The binder covers a patch of β-strands and neighbouring loops on a methylmalonyl-CoA epimerase from an unclassified Candidatus Tectomicrobia bacterium. All structures and changes in binding described here are computed predictions, with nothing measured.

Target: MFKEVHHIGIAAADMEAALRLYVEGAGARLIGREPSRDGTMEIAMLWLGNAFLEILAPRQGESAIRKFIERRGEGLHHVAYEVADIEGEFARLKSAGCELIDEKPRPGAMGSTIAFLKPKSTGGVLWELVVPGAGERKG

Starting binder, a 68-residue minibinder: SQEQSYVKMRIYRRIRAIQRIERAENPDAGEAEALMQQIERLARENPAVGRELGDEVRDRRRKVDALQ

Predicted complex (target, then binder):
């Protein structure tokens, strides 16, 4: 079962404007920013109180986040749930009839392991499963 | 830098773990202390991050001390 909400993903057309809003406006602390693994978007991770916020902004060219913004506008993109056993949760949800975007869990931002489910299976909300501990093994 | 961002992520994940302990019916103060020491080591070993997060790390130490 899911341990807790790990982060809220937010689609933003302009990373700098979003950082100004969340850092200066909401008081979140910027942890860091990096390109996505396929290079199509920039990802910023922020901390606010007891949870992370993840801002996704398009880079040059086509990307899933650009298409999302064009269709739905800026705003809430996904909810990520922290899980202890991503392979087990992935298999359990698949057996329960959930439609999966990823064929198997894969590397995510900041050393995480992630998997996405299609929103059709999850009440219109894009679900991400995440194990944040992958980067911890180096230290 | 990317290295500093990863260090901050490791600190905040431990802060979250301590917050879970604090919410438990019977908080394990020993576990919270161990996590707090890891946070302090990360901050000490990474001085730029330690300076940036200094107030938050000190505040977290006070909260952990209050469990004991």
């Amino acid at each position: 079962m899911f341990k807790e909400v790990h982060h809220i993903g937010i689609a933003a057309a302009d990373m700098e404007a979003a950082l100004r809003l969340y850092v200066e406006g909401a008081g979140a602390r910027l942890i860091g920013r990096e390109p996505s693994r396929d290079g199509t978007m920039e990802i910023a991770m922020l901390w606010l109180g007891n949870a992370f916020l993840e801002i996704l902004a398009p880079r040059q060219g086509e990307s899933a986040i650009r298409k999302f913004i064009e269709r739905r506008g800026e705003g809430l993109h996904h909810v990520a749930y922290e899980v202890a056993d991503i392979e087990g949760e992935f298999a359990r949800l698949k057996s329960a009839g959930c439609e999966l975007i990823d064929e198997k869990p894969r590397p995510g931002a900041m050393g995480s392991t992630i998997a996405f489910l299609k929103p059709k299976s999850t009440g219109g909300v894009l679900w991400e499963l995440v194990v944040p501990g992958a980067g911890e093994r180096k230290g | 830098s990317q290295e500093q961002s990863y260090v901050k992520m490791r600190i905040y994940r431990r802060i979250r773990a301590i917050q879970r302990i604090e919410r438990a019916e019977n908080p394990d103060a020993g576990e919270a202390e161990a996590l707090m020491q890891q946070i302090e080591r990360l901050a000490r070993e990474n001085p730029a991050v330690g300076r940036e997060l200094g107030d938050e790390v000190r505040d977290r130490r006070r909260k952990v001390d209050a469990l004991q």

The binder's helix 1 lies across the target's hydrophobic I31, M45, W47 and F52. The target's acidic E4 and E82 flank this patch on one side, and on the other its R29 meets binder helix 3. Each trial edits the parent, the best design so far.

## Trial 1

What does A29->V do in binder helix 2? It gives a predicted gain and is kept. Neither side chain has a lasting contact with the target, and binder M9 stops packing against target M110, so the contacts do not explain the improvement.

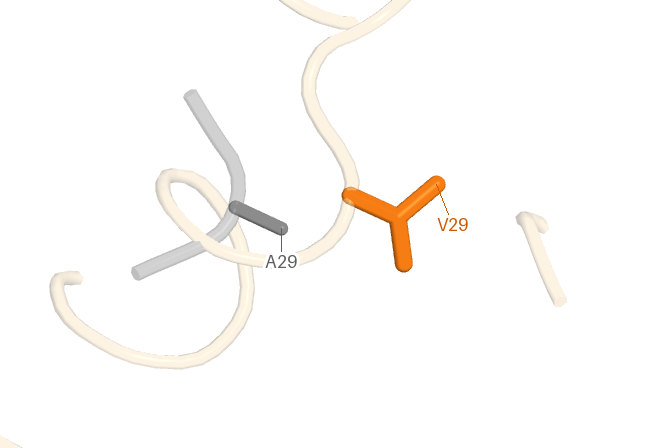
A29->V, with no target residue near enough to draw; close-ups show old side chains in gray, new ones in orange and target residues in blue. These views use one predicted model apiece and draw its polar contacts as dashes; the discussion ignores those that don't recur across predictions.

## Trial 2

How does R13->N/A17->E in helix 1 fare? It scores above the parent, and both edits carry forward. R13 formed salt bridges with target E82 and E136, whereas the shorter N13 hydrogen-bonds to target H6 and rests against F52 and P132. Position 17 makes no sustained contact before or after. Binder M9 regains target M110, and binder R16 adds a hydrogen bond to target V5's backbone. A closer fit may help, but neither edit can be credited alone.

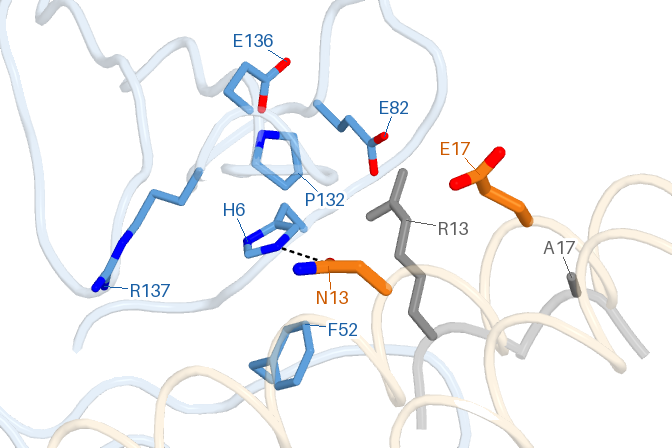
R13->N/A17->E, with target H6, F52, E82, P132 and E136.

## Trial 3

What follows from Q19->Y/R20->N, further along helix 1? Predicted affinity is lower, so the parent stays. Y19 still lies against target N50 but lacks glutamine's hydrogen bond to the G49 backbone. N20 hydrogen-bonds to target E4, giving up arginine's salt bridges with E4 and E82. Binder R23 also loses E4, so weaker charge pairing is a plausible cause.

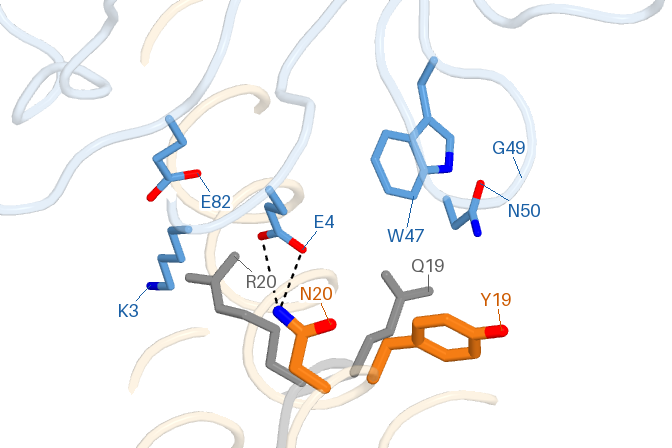
Q19->Y/R20->N, with target K3, E4, G49, N50 and E82.

## Trial 4

Does the charge reversal E31->K in helix 2 matter? It is predicted to be beneficial and joins the parent. Neither residue engages the target, and binder R16 loses its contacts with target N50, so the interface offers no clear explanation.

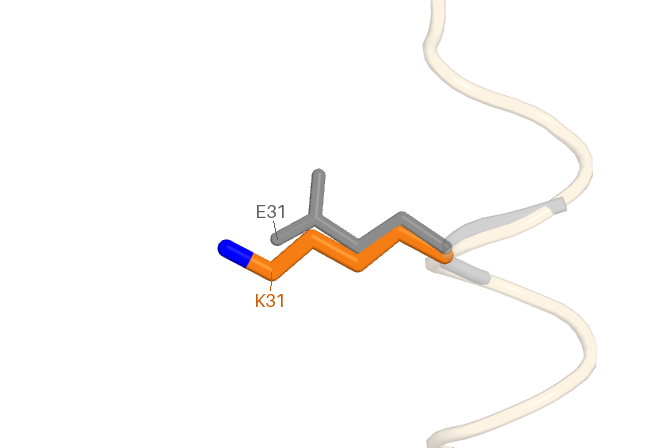
E31->K, with no target residue close enough to show.

## Trial 5

What happens with Y6->I/M9->L in helix 1? The result is a large predicted loss, and the pair is dropped. Y6 hydrogen-bonded to target E34 and packed against M110, while I6 only grazes G135. L9 keeps methionine's contacts with target I31, F52 and M110 but misses M45. Branched side chains may fit here less well, though either edit could be responsible.

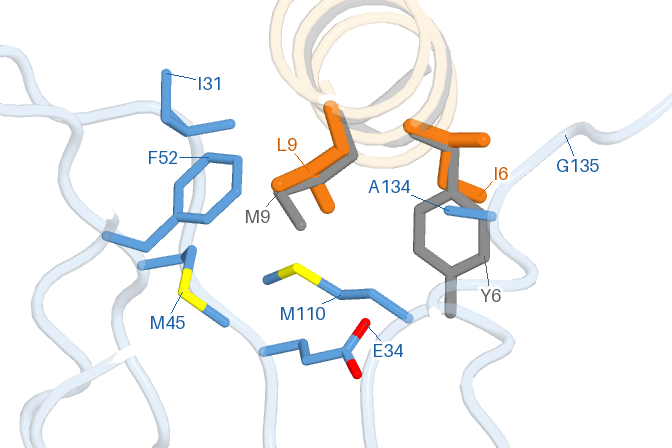
Y6->I/M9->L, with target I31, E34, M45, F52, M110 and G135.

## Trial 6

How does S5->E, near the start of helix 1, compare? It comes out behind in the prediction and is discarded. Serine hydrogen-bonded to the backbone of target I31. Glutamate instead lies against G32 and bonds to the R33 backbone, bringing its negative charge near target E34, which loses its hydrogen bond with binder Q2. Repulsion probably contributes.

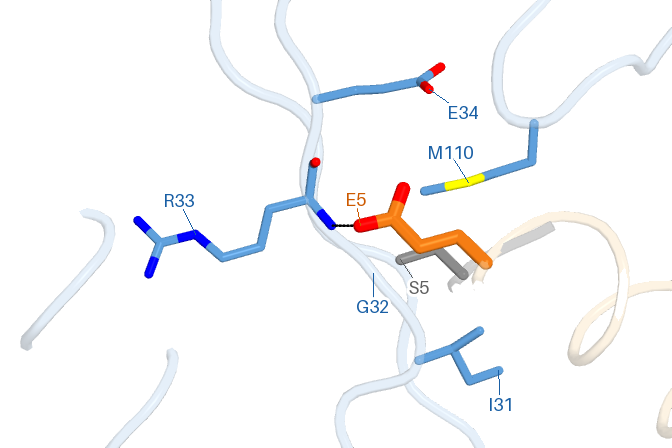
S5->E, with target I31, G32, R33 and E34.

## Trial 7

What is the effect of Y6->R? It is predicted to be neutral, and Y6 stays. Arginine's long side chain still packs against target M110, although binder positions 6 and 2 both lose their hydrogen bonds to target E34. This suggests that neither those bonds nor an aromatic ring is essential.

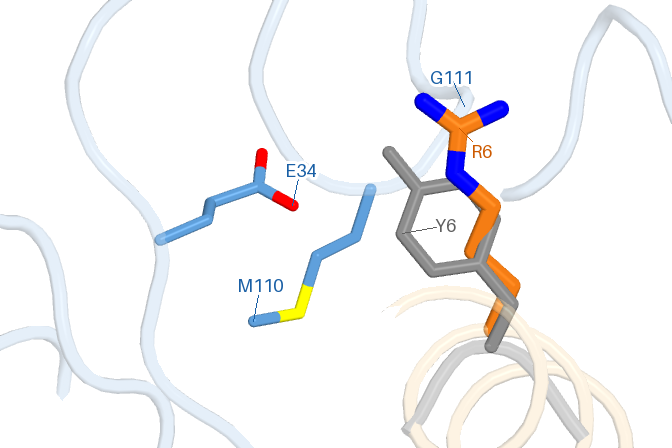
Y6->R, with target E34, M110 and G111.

## Trial 8

Where does N13->R/E56->D, in helices 1 and 3, leave the design? It scores about level with the parent and is not adopted. R13 trades asparagine's contacts with target H6, F52 and P132 for a salt bridge with E82 and packing against E136, while approaching the like-charged K3. The shorter D56 keeps the salt bridge to target R29 but loses the hydrogen bond to W47. Unless the edits offset each other, position 13 accepts either residue, which cautions against crediting N13 for trial 2.

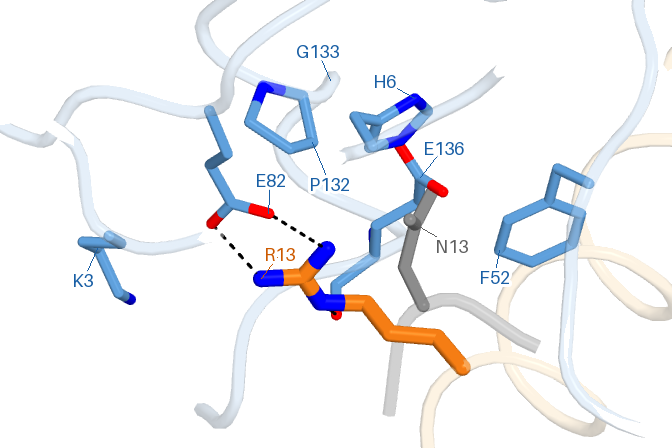
N13->R, with target K3, H6, F52, E82, P132 and E136.

## Trial 9

What comes of R10->A/R23->K in helix 1? Predicted affinity is far lower, and both edits are rejected. R10 lay against target G135, whereas A10 just brushes M110. K23 keeps the positive charge but not arginine's salt bridge with target E4. The whole binder also shifts on the target, making the loss hard to assign to either edit.

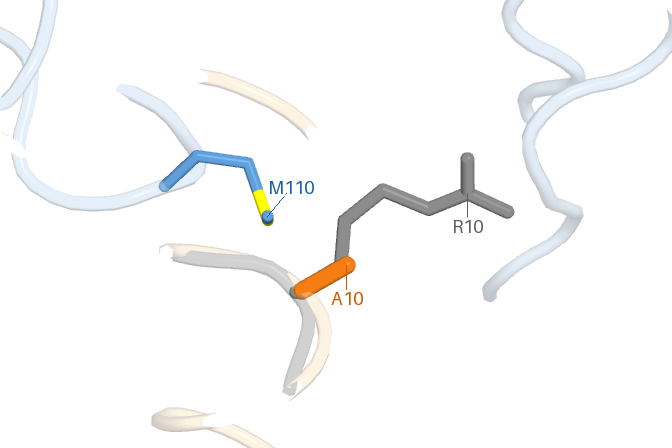
R10->A near target M110, with the old binder overlaid on the new pose.

## Trial 10

How does E52->Y in helix 3 perform? It scores below the parent and is set aside. Tyrosine replaces the salt bridge to target R29 with packing against that residue and a hydrogen bond to the L30 backbone. Binder Y12 stops packing against R29, so the new ring may disturb a useful neighbouring contact.

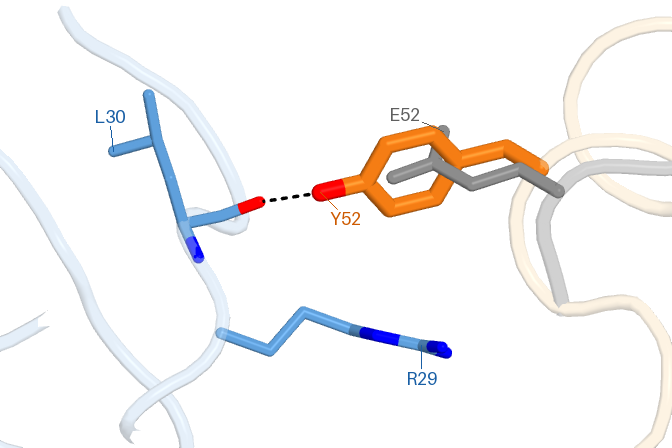
E52->Y, with target R29 and L30.

## Trial 11

What does M9->V/E56->F do across helices 1 and 3? It falls far behind in the prediction, leaving the parent unchanged. The short V9 retains only target M110, losing I31, M45 and F52. F56 scarcely reaches target W47 and cannot make glutamate's polar contacts with it or R29; binder E52 loses R29 too. An underfilled hydrophobic patch is a likely cause, though F56 may contribute.

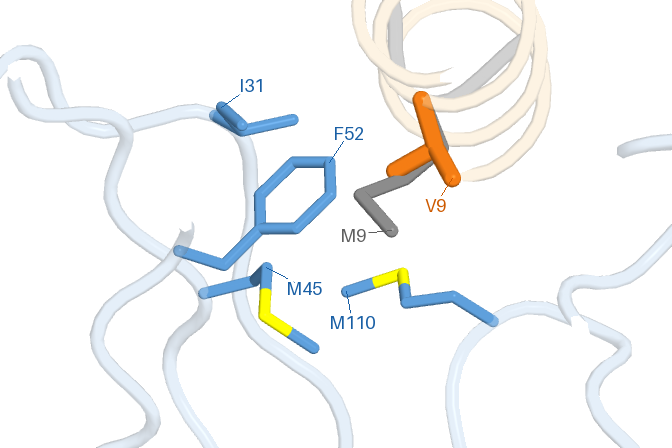
M9->V, with target I31, M45, F52 and M110.

## Trial 12

What is the outcome of Y6->M/R16->A in helix 1? The pair is predicted to be deleterious and is dropped. M6 keeps target M110 but not E34, much like the tolerated R6. A16 touches only target W47, whereas arginine also packed against H6 and F52, paired with E4 and E82, and hydrogen-bonded to the V5 backbone. That makes R16->A the likelier cause, though it is not tested alone.

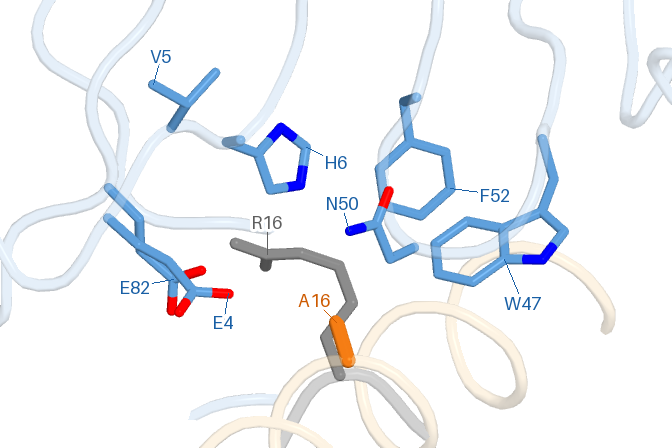
R16->A, with target E4, V5, H6, W47, F52 and E82.

## Trial 13

How does K8->L/Y12->W in helix 1 turn out? It scores far below the parent and is not retained. L8 still lies against target I31 but cannot make lysine's hydrogen bond to its backbone. W12 keeps tyrosine's packing against target R29, I31, W47 and F52 but loses the hydrogen bond to R29. Binder E56 also loses its bond to target W47. The lost polar contacts or the larger ring could be to blame.

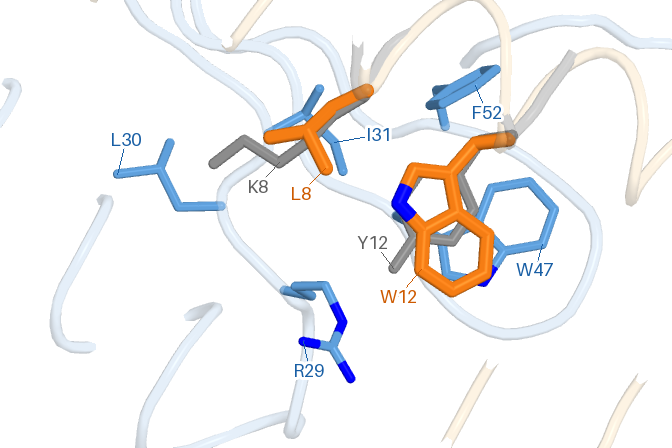
K8->L/Y12->W, with target R29, I31, W47 and F52.

## Trial 14

What results from N13->L/R20->H in helix 1? A large predicted loss rules out the pair. L13 still packs against target F52 and P132 but cannot hydrogen-bond to H6. The mostly uncharged H20 hydrogen-bonds to target E4 without arginine's salt bridges to E4 and E82, and binder R23 loses E4 as well. The echo of trial 3 suggests a role for R20, although each trial includes another edit.

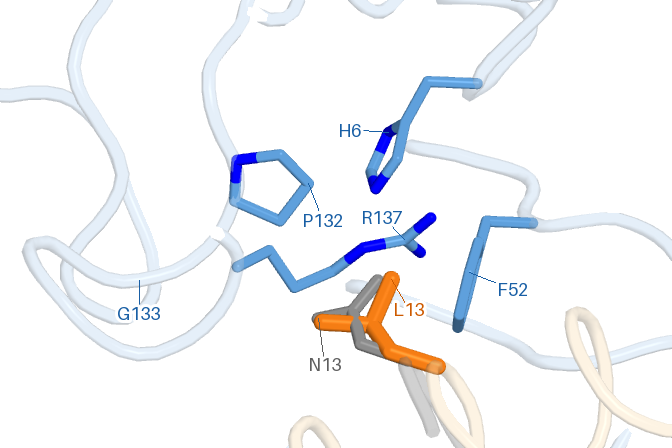
N13->L, with target H6, F52 and P132.

## Trial 15

What does E56->A change in helix 3? Predicted affinity is about the same, and the parent keeps E56. Alanine gives up the salt bridge to target R29 and the hydrogen bond to W47, and binder E52 loses its R29 salt bridge too. These links appear dispensable, so their loss alone probably does not explain trials 10 and 11.

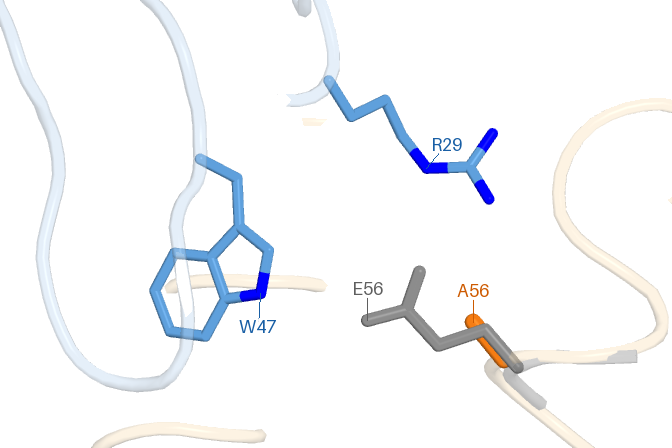
E56->A, with target R29 and W47.

## Trial 16

How does I15->N/R23->V in helix 1 compare? It comes out far behind in the prediction and is rejected. Both I15 and N15 make only glancing contact with target W47, while V23 loses arginine's salt bridge with E4. That lost pairing may matter, as may replacing a hydrophobic residue that could support the binder's fold; the trial cannot separate them.

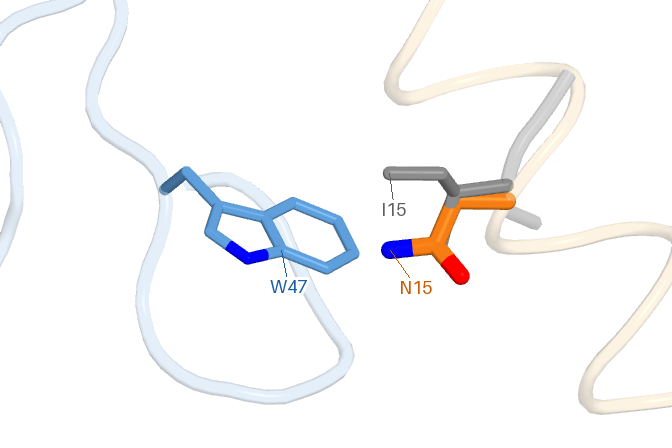
I15->N, with target W47.

## What the target wants

The best design carries A29->V/R13->N/A17->E/E31->K. It scores far above the starting binder, and its interface is predicted with confidence.

Final binder: SQEQSYVKMRIYNRIREIQRIERAENPDVGKAEALMQQIERLARENPAVGRELGDEVRDRRRKVDALQ

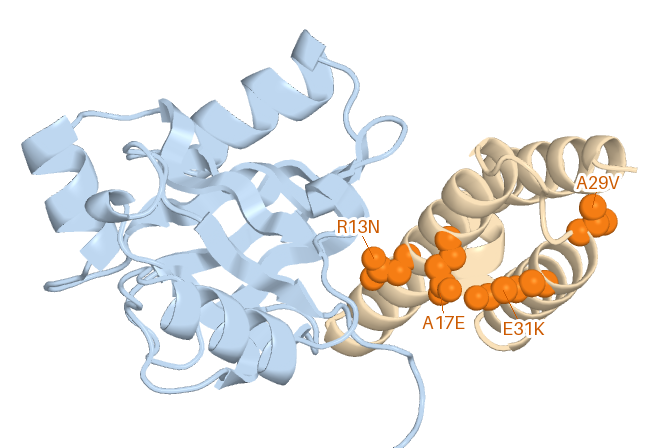
The final complex, with the target pale blue, the binder pale orange and the side chains that differ from the start as orange spheres.

The predictions favor an interface carried by binder helix 1. At its centre, they favor a long, flexible methionine at 9 against target I31, M45, F52 and M110, and tyrosine at 12 to cover W47 and hydrogen-bond to R29. A small serine at 5 and lysine at 8 bond to the target's I31 backbone. Arginines at 16, 20 and 23 complement the acidic region around target E4 and E82. Most of these preferences come from paired edits and remain inferences, as does the case for keeping binder R10, I15 and Q19.

There is more freedom at binder position 6, where tyrosine or arginine packs against target M110, at 13, where asparagine or arginine appears acceptable, and at 56, where alanine suffices. The predictions also favor V29 and K31 in binder helix 2, for reasons the contacts do not reveal.

They disfavor glutamate at binder position 5 beside target E34, and tyrosine at 52. With less certainty, they argue against branched residues at 9, trading the hydrogen bonds at 8 and 12 for hydrophobic bulk, and removing the arginines that face the target's acidic edge.